The target is a glutaredoxin from a Candidatus Woesearchaeota archaeon: MVHNITLYQFEDCPFCAKVRAKLEELNLEYEKVNVSRDREDETRVVLREKSNVSTVPVIDIDGEFIGDSDPIIQKLESMG

The starting design is an 80-residue minibinder: SEEEKKARVKKEVKAIAADLKARLEKIPGLSPKGRKLLNNDIDDFKEQAIREGAKYTYAELKADGELMFNNSAEIQKALQ

This is the structural model for those sequences.
Amino acid sequence: MVHNITLYQFEDCPFCAKVRAKLEELNLEYEKVNVSRDREDETRVVLREKSNVSTVPVIDIDGEFIGDSDPIIQKLESMG
Amino acid sequence: SEEEKKARVKKEVKAIAADLKARLEKIPGLSPKGRKLLNNDIDDFKEQAIREGAKYTYAELKADGELMFNNSAEIQKALQ
């Protein structure tokens, strides 16, 4: 089964690194999008609206937006 | 208890964030924009670590915070 996965993140975010490590462990292909560090940026606002968190990481799996590294990792483990 | 772990991580992460902000103030020659963005990065780490940090030790949280800070500070120094 092929999933459409996009990870919204920062390269130096420690919790984002945990999600990246899980994606690679499970050999899941994904698009990585580095977001603005400005919380007022339009992309950050949309992510907050869709995921209900104001920080990264946020993942989009087939249109489902999930925030925070623990819920993301739990979801990824259910797919692998 | 779960409440004790959450209180512990909140206290520890606040201390880590306060130390990083003190270090930020001492960086010579950093532009106002660079200081703002680095401050935002510290706040993002603080919020995330308070929400998800209970399963990590103080040493792990401190190491994560310092790695984030050092990388982010290096980026801002290079951009000015």

The site centres on the target's Pro14 and Phe15, a nonpolar patch flanked by Asp12 and Lys18. Nearby lie the basic Arg37, Arg39 and Arg44, a loop running from Ser54 to Val56, and an acidic stretch from Asp68 to Asp70. The binder presents its second helix to this surface, supported by the following loop and the third helix. All structures here are generated by a model, and the effects on binding are predicted from them, not measured.

The first candidate combines F45L, E47L, M68E and S72R and is predicted to bind far worse than the starting design. It cannot be placed reliably on the target, so its contacts offer no explanation. The substitutions alter the binder's Phe45 and Met68, which cover the nonpolar patch, remove Glu47's salt bridge to target Arg39, and put a positive charge near target Arg37. Any of these could contribute.

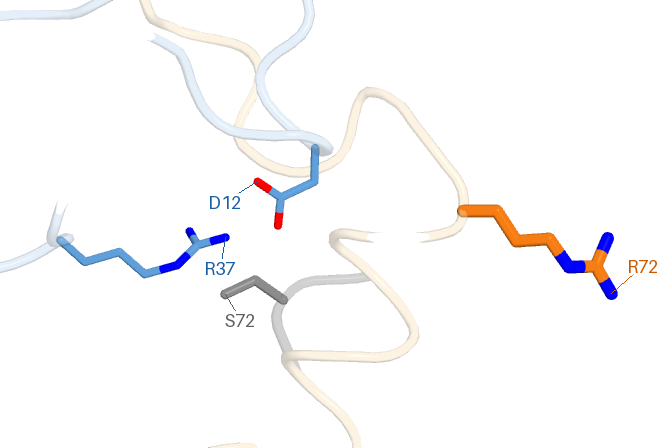
S72R near target Asp12 and Arg37, with the variant overlaid on the earlier pose; close-ups show the old side chain in gray, the new one in orange and target residues in blue. Only one of the repeated predictions is pictured each time, with dashes for its possible hydrogen bonds; the text follows the consensus of the predictions, so the two can differ.

With D44E, in the second helix, predicted affinity rises sharply. The binder's Asp44 forms salt bridges with target Arg39 and Arg44. Glutamate keeps the bridge to Arg44, rests against Arg39 and Thr55, and hydrogen-bonds to the backbone of Val56. The extra methylene probably lets the carboxylate reach the backbone while staying paired with a positive charge. This candidate becomes the current lead.

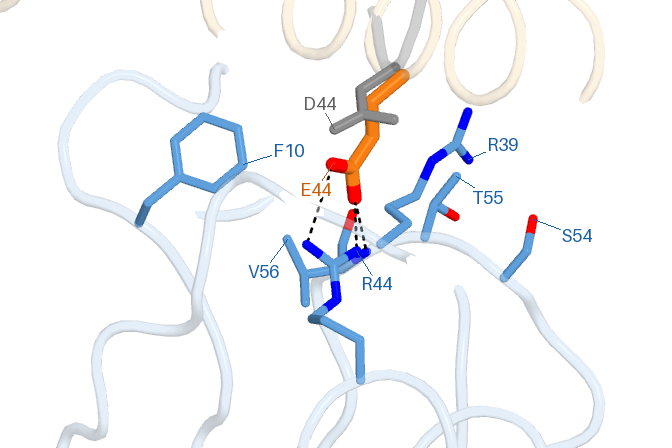
D44E among target Phe10, Arg39, Arg44, Thr55 and Val56.

Together, D41E and E44R are predicted to impair binding severely, and no dependable binding mode emerges. Arginine at binder position 44 would face the target's Arg39 and Arg44, making repulsion a plausible cause. Lengthening Asp41, which pairs with target Arg37, may also play a part.

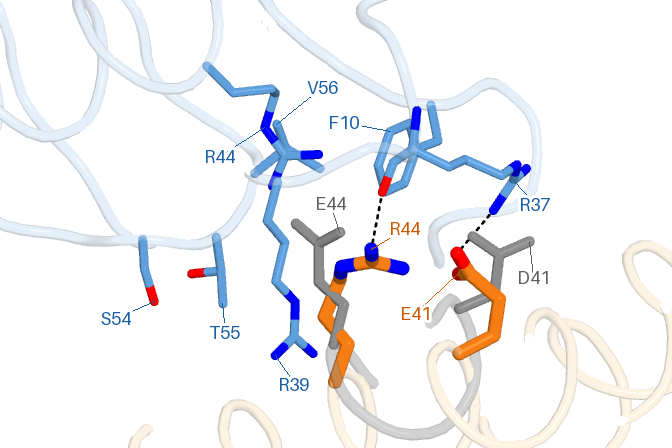
E44R and D41E with target Phe10, Arg37, Arg39 and Arg44.

The N40E candidate scores far below the current lead. The binder's Asn40 only grazes target Arg37 and Asp38, and glutamate stays just as marginal, forming no salt bridge with Arg37. In the third helix, Asn71 and Ser72 lose contacts with target Asp12, but these modest shifts do not readily explain so large a drop.

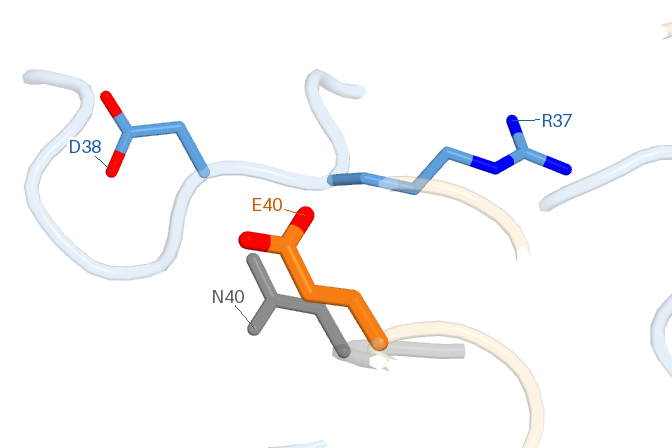
N40E beside target Arg37 and Asp38.

Pairing N39S with Q48V leaves predicted affinity essentially unchanged, and the current lead stays. Binder position 39 has no lasting contact with the target in either form. Valine at 48 gives up glutamine's hydrogen bond to the target's Val56 backbone but still lies against Phe15 and Thr55, suggesting that this bond is dispensable here.

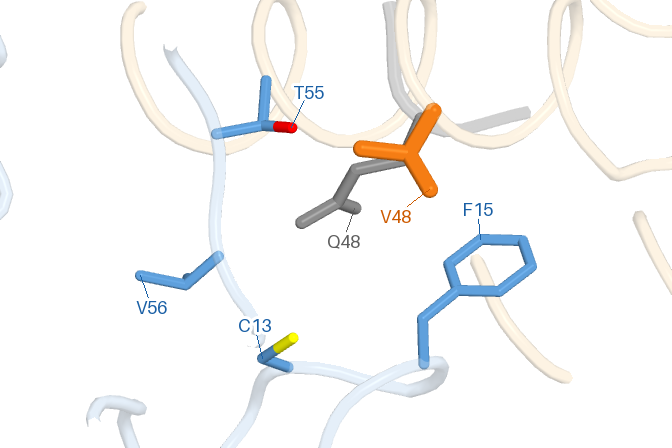
Q48V with target Cys13, Phe15, Thr55 and Val56.

A candidate carrying L37K and N71W is expected to be a much weaker binder. The binder's Leu37 leans on target Arg37 and Asp38, whereas lysine, perhaps repelled by the arginine, makes no sustained contact. Tryptophan at 71 touches target Glu11 as well as Asp12, but neighbouring Ser72 loses its hydrogen bonds to Asp12. The effects of the two substitutions cannot be separated.

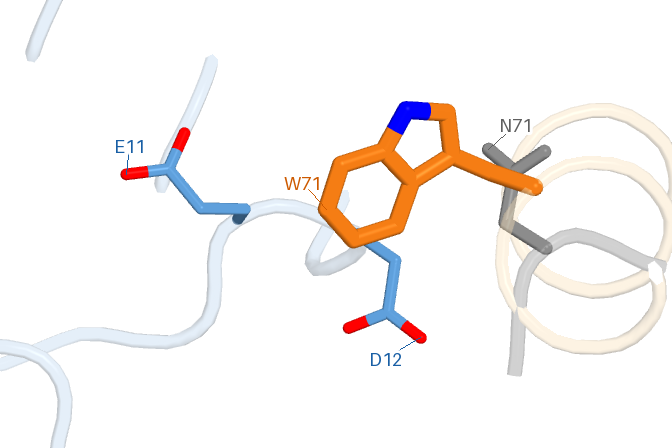
N71W beside target Glu11 and Asp12.

Q48M scores about level with the current lead and is not retained. Methionine keeps the contacts with target Phe15 and Thr55 and reaches Cys13, while losing the hydrogen bond to Val56. As with valine, nonpolar contact appears to be an adequate replacement at this position.

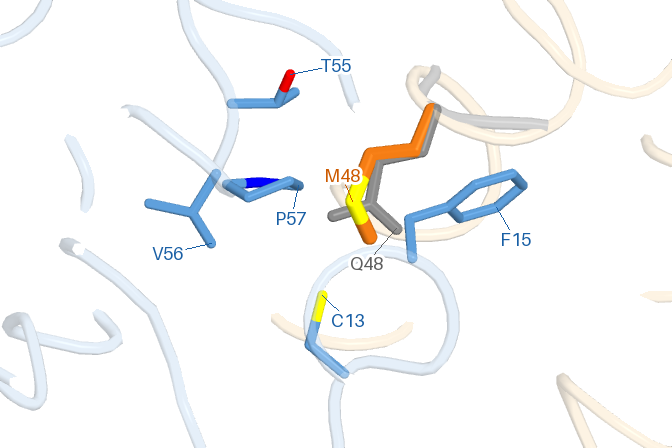
Q48M with target Cys13, Phe15, Thr55, Val56 and Pro57.

Predicted affinity falls steeply with E44M. Methionine lies against target Phe10, Arg39 and Thr55, but can form neither the salt bridge to Arg44 nor the hydrogen bond to the Val56 backbone. Binder Gln48 also loses its bond to that backbone. Taken with the aspartate result, this suggests that position 44 needs both glutamate's length and its carboxylate.

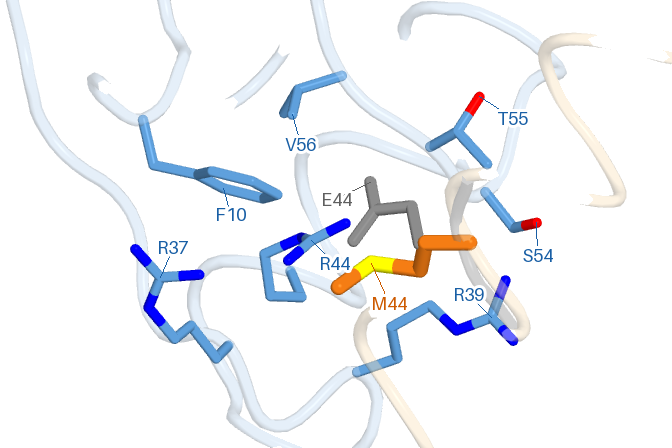
E44M among target Phe10, Arg39, Arg44, Thr55 and Val56.

The combination of E44F, F45I, Y56Q and N71D is predicted to bind far worse, and its placement on the target is uncertain. Losing the Glu44 carboxylate is a likely contributor. However, the binder also gives up the aromatic rings that meet target Pro14, Phe15 and Lys18, and gains an acid near Asp12.

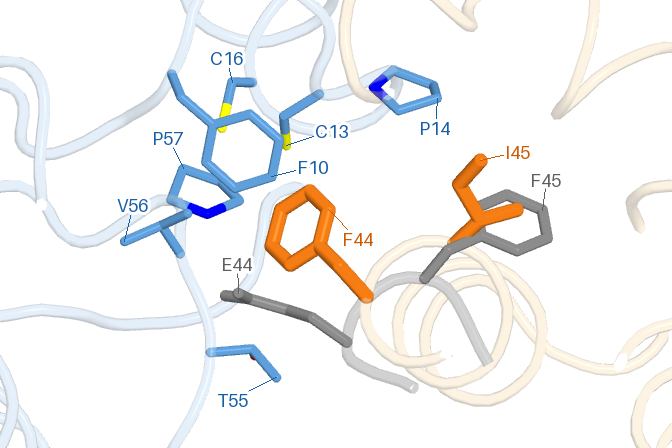
E44F and F45I, with the variant overlaid on the earlier pose, near target Phe10, Pro14, Thr55 and Val56.

L37A with K55I is predicted to impair binding greatly. Alanine appears too short to keep leucine's contact with target Arg37 and Asp38. In the binder's loop, isoleucine cannot reproduce the salt bridge from Lys55 to target Asp70. The loss could arise at either end of the interface, or at both.

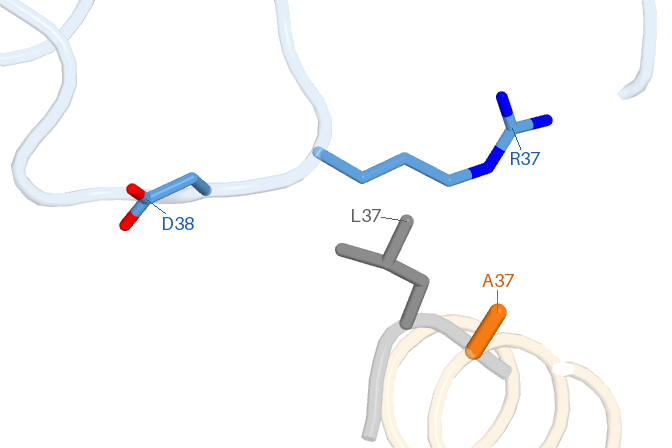
L37A beside target Arg37 and Asp38.

D41T and Q76L together are predicted to improve binding. The binder's Asp41 pairs with target Arg37 but also sits close to the like-charged Asp12. Threonine removes that repulsion, hydrogen-bonds to Arg37 and touches Phe10. In the third helix, Leu76 settles against Arg37, where glutamine had no regular contact. Either substitution may supply the gain, and both are carried into the current lead.

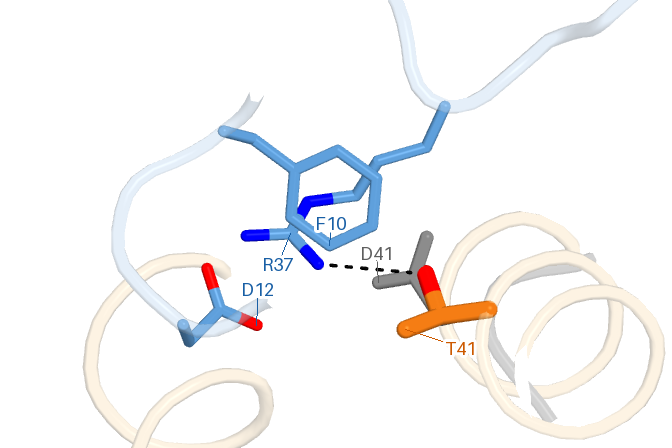
D41T with target Phe10, Asp12 and Arg37.

Introducing E47Q, Q48E, K55R and L76H gives a candidate that scores far below the current lead. Gln47 offers target Arg39 a hydrogen bond in place of a salt bridge, Glu48 brings negative charge near target Asp68, and His76 largely loses leucine's contact with Arg37. Arg55 preserves the salt bridge to Asp70, so the other substitutions seem likelier causes, although none is tested alone.

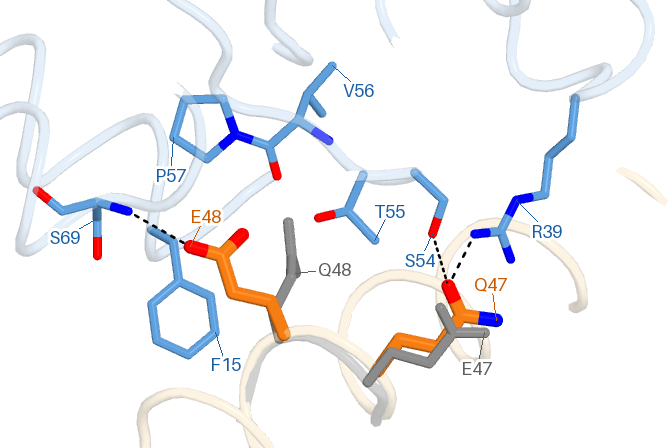
Q48E and E47Q with target Phe15, Arg39, Ser54, Thr55 and Ser69.

Predicted affinity rises with E25K, F45Y, Q48N and S72A. The binder's Tyr45 covers target Pro14 and Phe15 as phenylalanine did, and Asn48 keeps glutamine's contacts while adding a hydrogen bond to Thr55. Ala72 gives up serine's hydrogen bonds to Asp12 and Arg37, and Lys25, in the first helix, does not engage the target. The new bond to Thr55 may help, but the gain belongs to the set, which passes whole into the current lead.

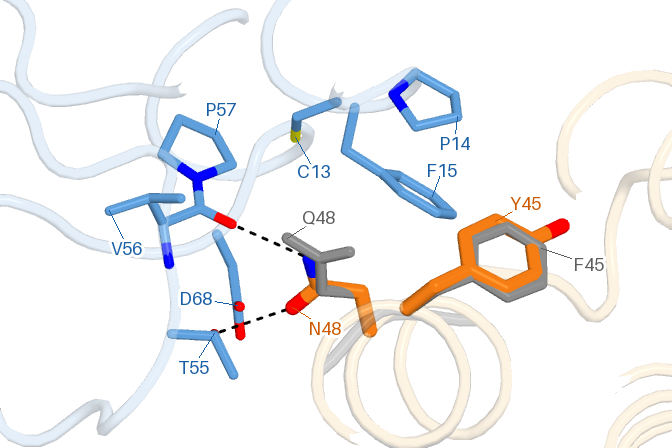
Q48N and F45Y with target Pro14, Phe15, Thr55 and Val56.

A much weaker binder is expected from Y45F, E52Q, M68Y and L76Y. Gln52 keeps the hydrogen bonds to target Ser69 and Asp70 without glutamate's unfavourable charge, and Tyr76 still meets Arg37. Tyr68 spreads over target Phe10, Cys13 and Pro14, while Phe45 loses its hold on the nonpolar patch. Since phenylalanine sat well there in earlier designs, the bulkier residue at 68 may be displacing it.

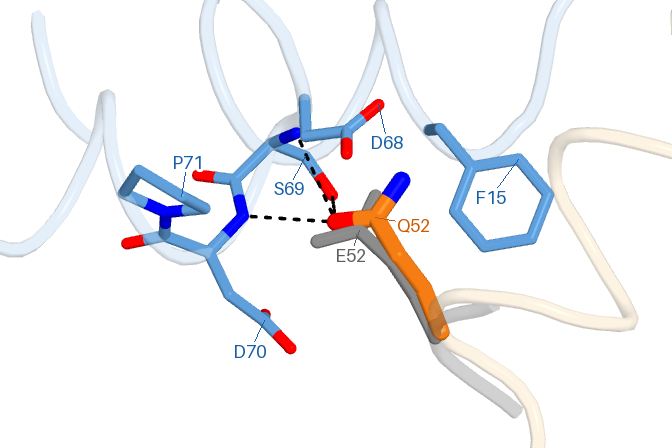
E52Q with target Phe15, Asp68, Ser69 and Asp70.

The candidate with L37F, N48W, A49P and E52R is predicted to bind far worse. Phe37 retains contact with target Arg37, Trp48 extends to Cys13 and Val56, and Arg52 forms salt bridges with Asp68 and Asp70. However, Arg52 lacks glutamate's hydrogen bonds to the target backbone, Pro49 loses alanine's contact with Phe15, and binder Tyr45 leaves Pro14. Proline may distort the second helix, so the charge reversal cannot be judged separately.

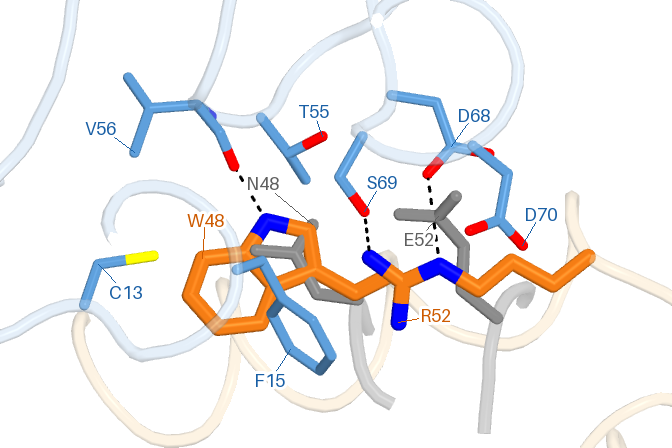
E52R and N48W with target Phe15, Thr55, Val56, Asp68 and Asp70.

E47R with Y56H brings a large fall in predicted affinity. The binder's Glu47 pairs with target Arg39 and hydrogen-bonds to Ser54, whereas arginine loses these interactions and sets like charges side by side. His56 scarcely reaches target Lys18, against which tyrosine rested, and binder Asp64 loses its salt bridge to that lysine. Both substitutions plausibly contribute.

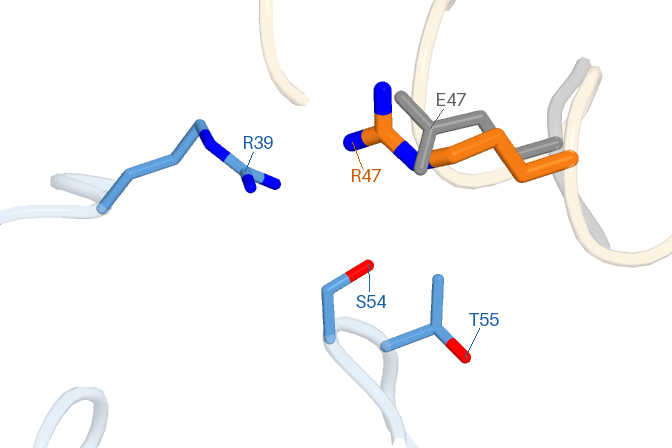
E47R with target Arg39, Ser54 and Thr55.

The best design overall carries E25K, D41T, D44E, F45Y, Q48N, S72A and Q76L. It is predicted to bind far better than the starting design, and its interface is modelled with confidence: SEEEKKARVKKEVKAIAADLKARLKKIPGLSPKGRKLLNNTIDEYKENAIREGAKYTYAELKADGELMFNNAAEILKALQ

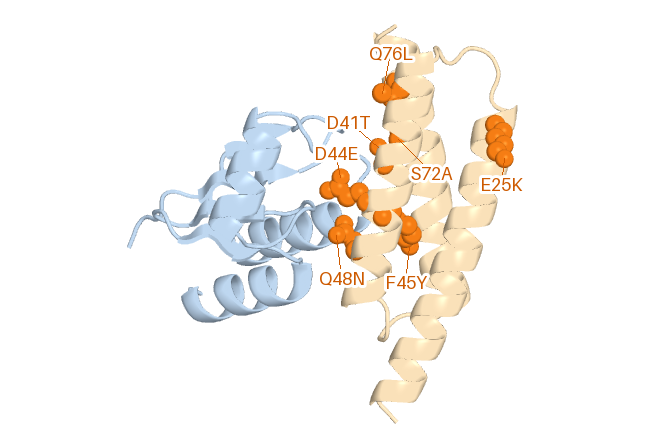
The whole final complex, with the target in pale blue, the binder in pale orange and side chains that differ from the start as orange spheres.

The predictions most clearly favour glutamate at binder position 44, long enough to join the target's Arg44 to the Val56 backbone. Position 48 is more tolerant, accepting neutral polar or aliphatic side chains that lie against target Phe15 and Thr55.

The remaining preferences rest mainly on combined substitutions and are less certain. The target's Pro14 and Phe15 appear to suit an aromatic ring at binder position 45, supported by Ala49 and Met68. Target Arg37 is well served by leucines at 37 and 76 and a neutral hydrogen-bonding residue at 41. The favoured designs also keep Glu47 opposite target Arg39, Glu52 bonded to the backbone of Ser69 and Asp70, Arg51 and Lys55 paired with Asp68 and Asp70, and Tyr56 and Asp64 beside Lys18.

The predictions argue against glutamate at 40 and methionine at 44 and, more tentatively, against positive charge facing the target's arginines, proline within the second helix, and extra bulk that crowds the nonpolar patch.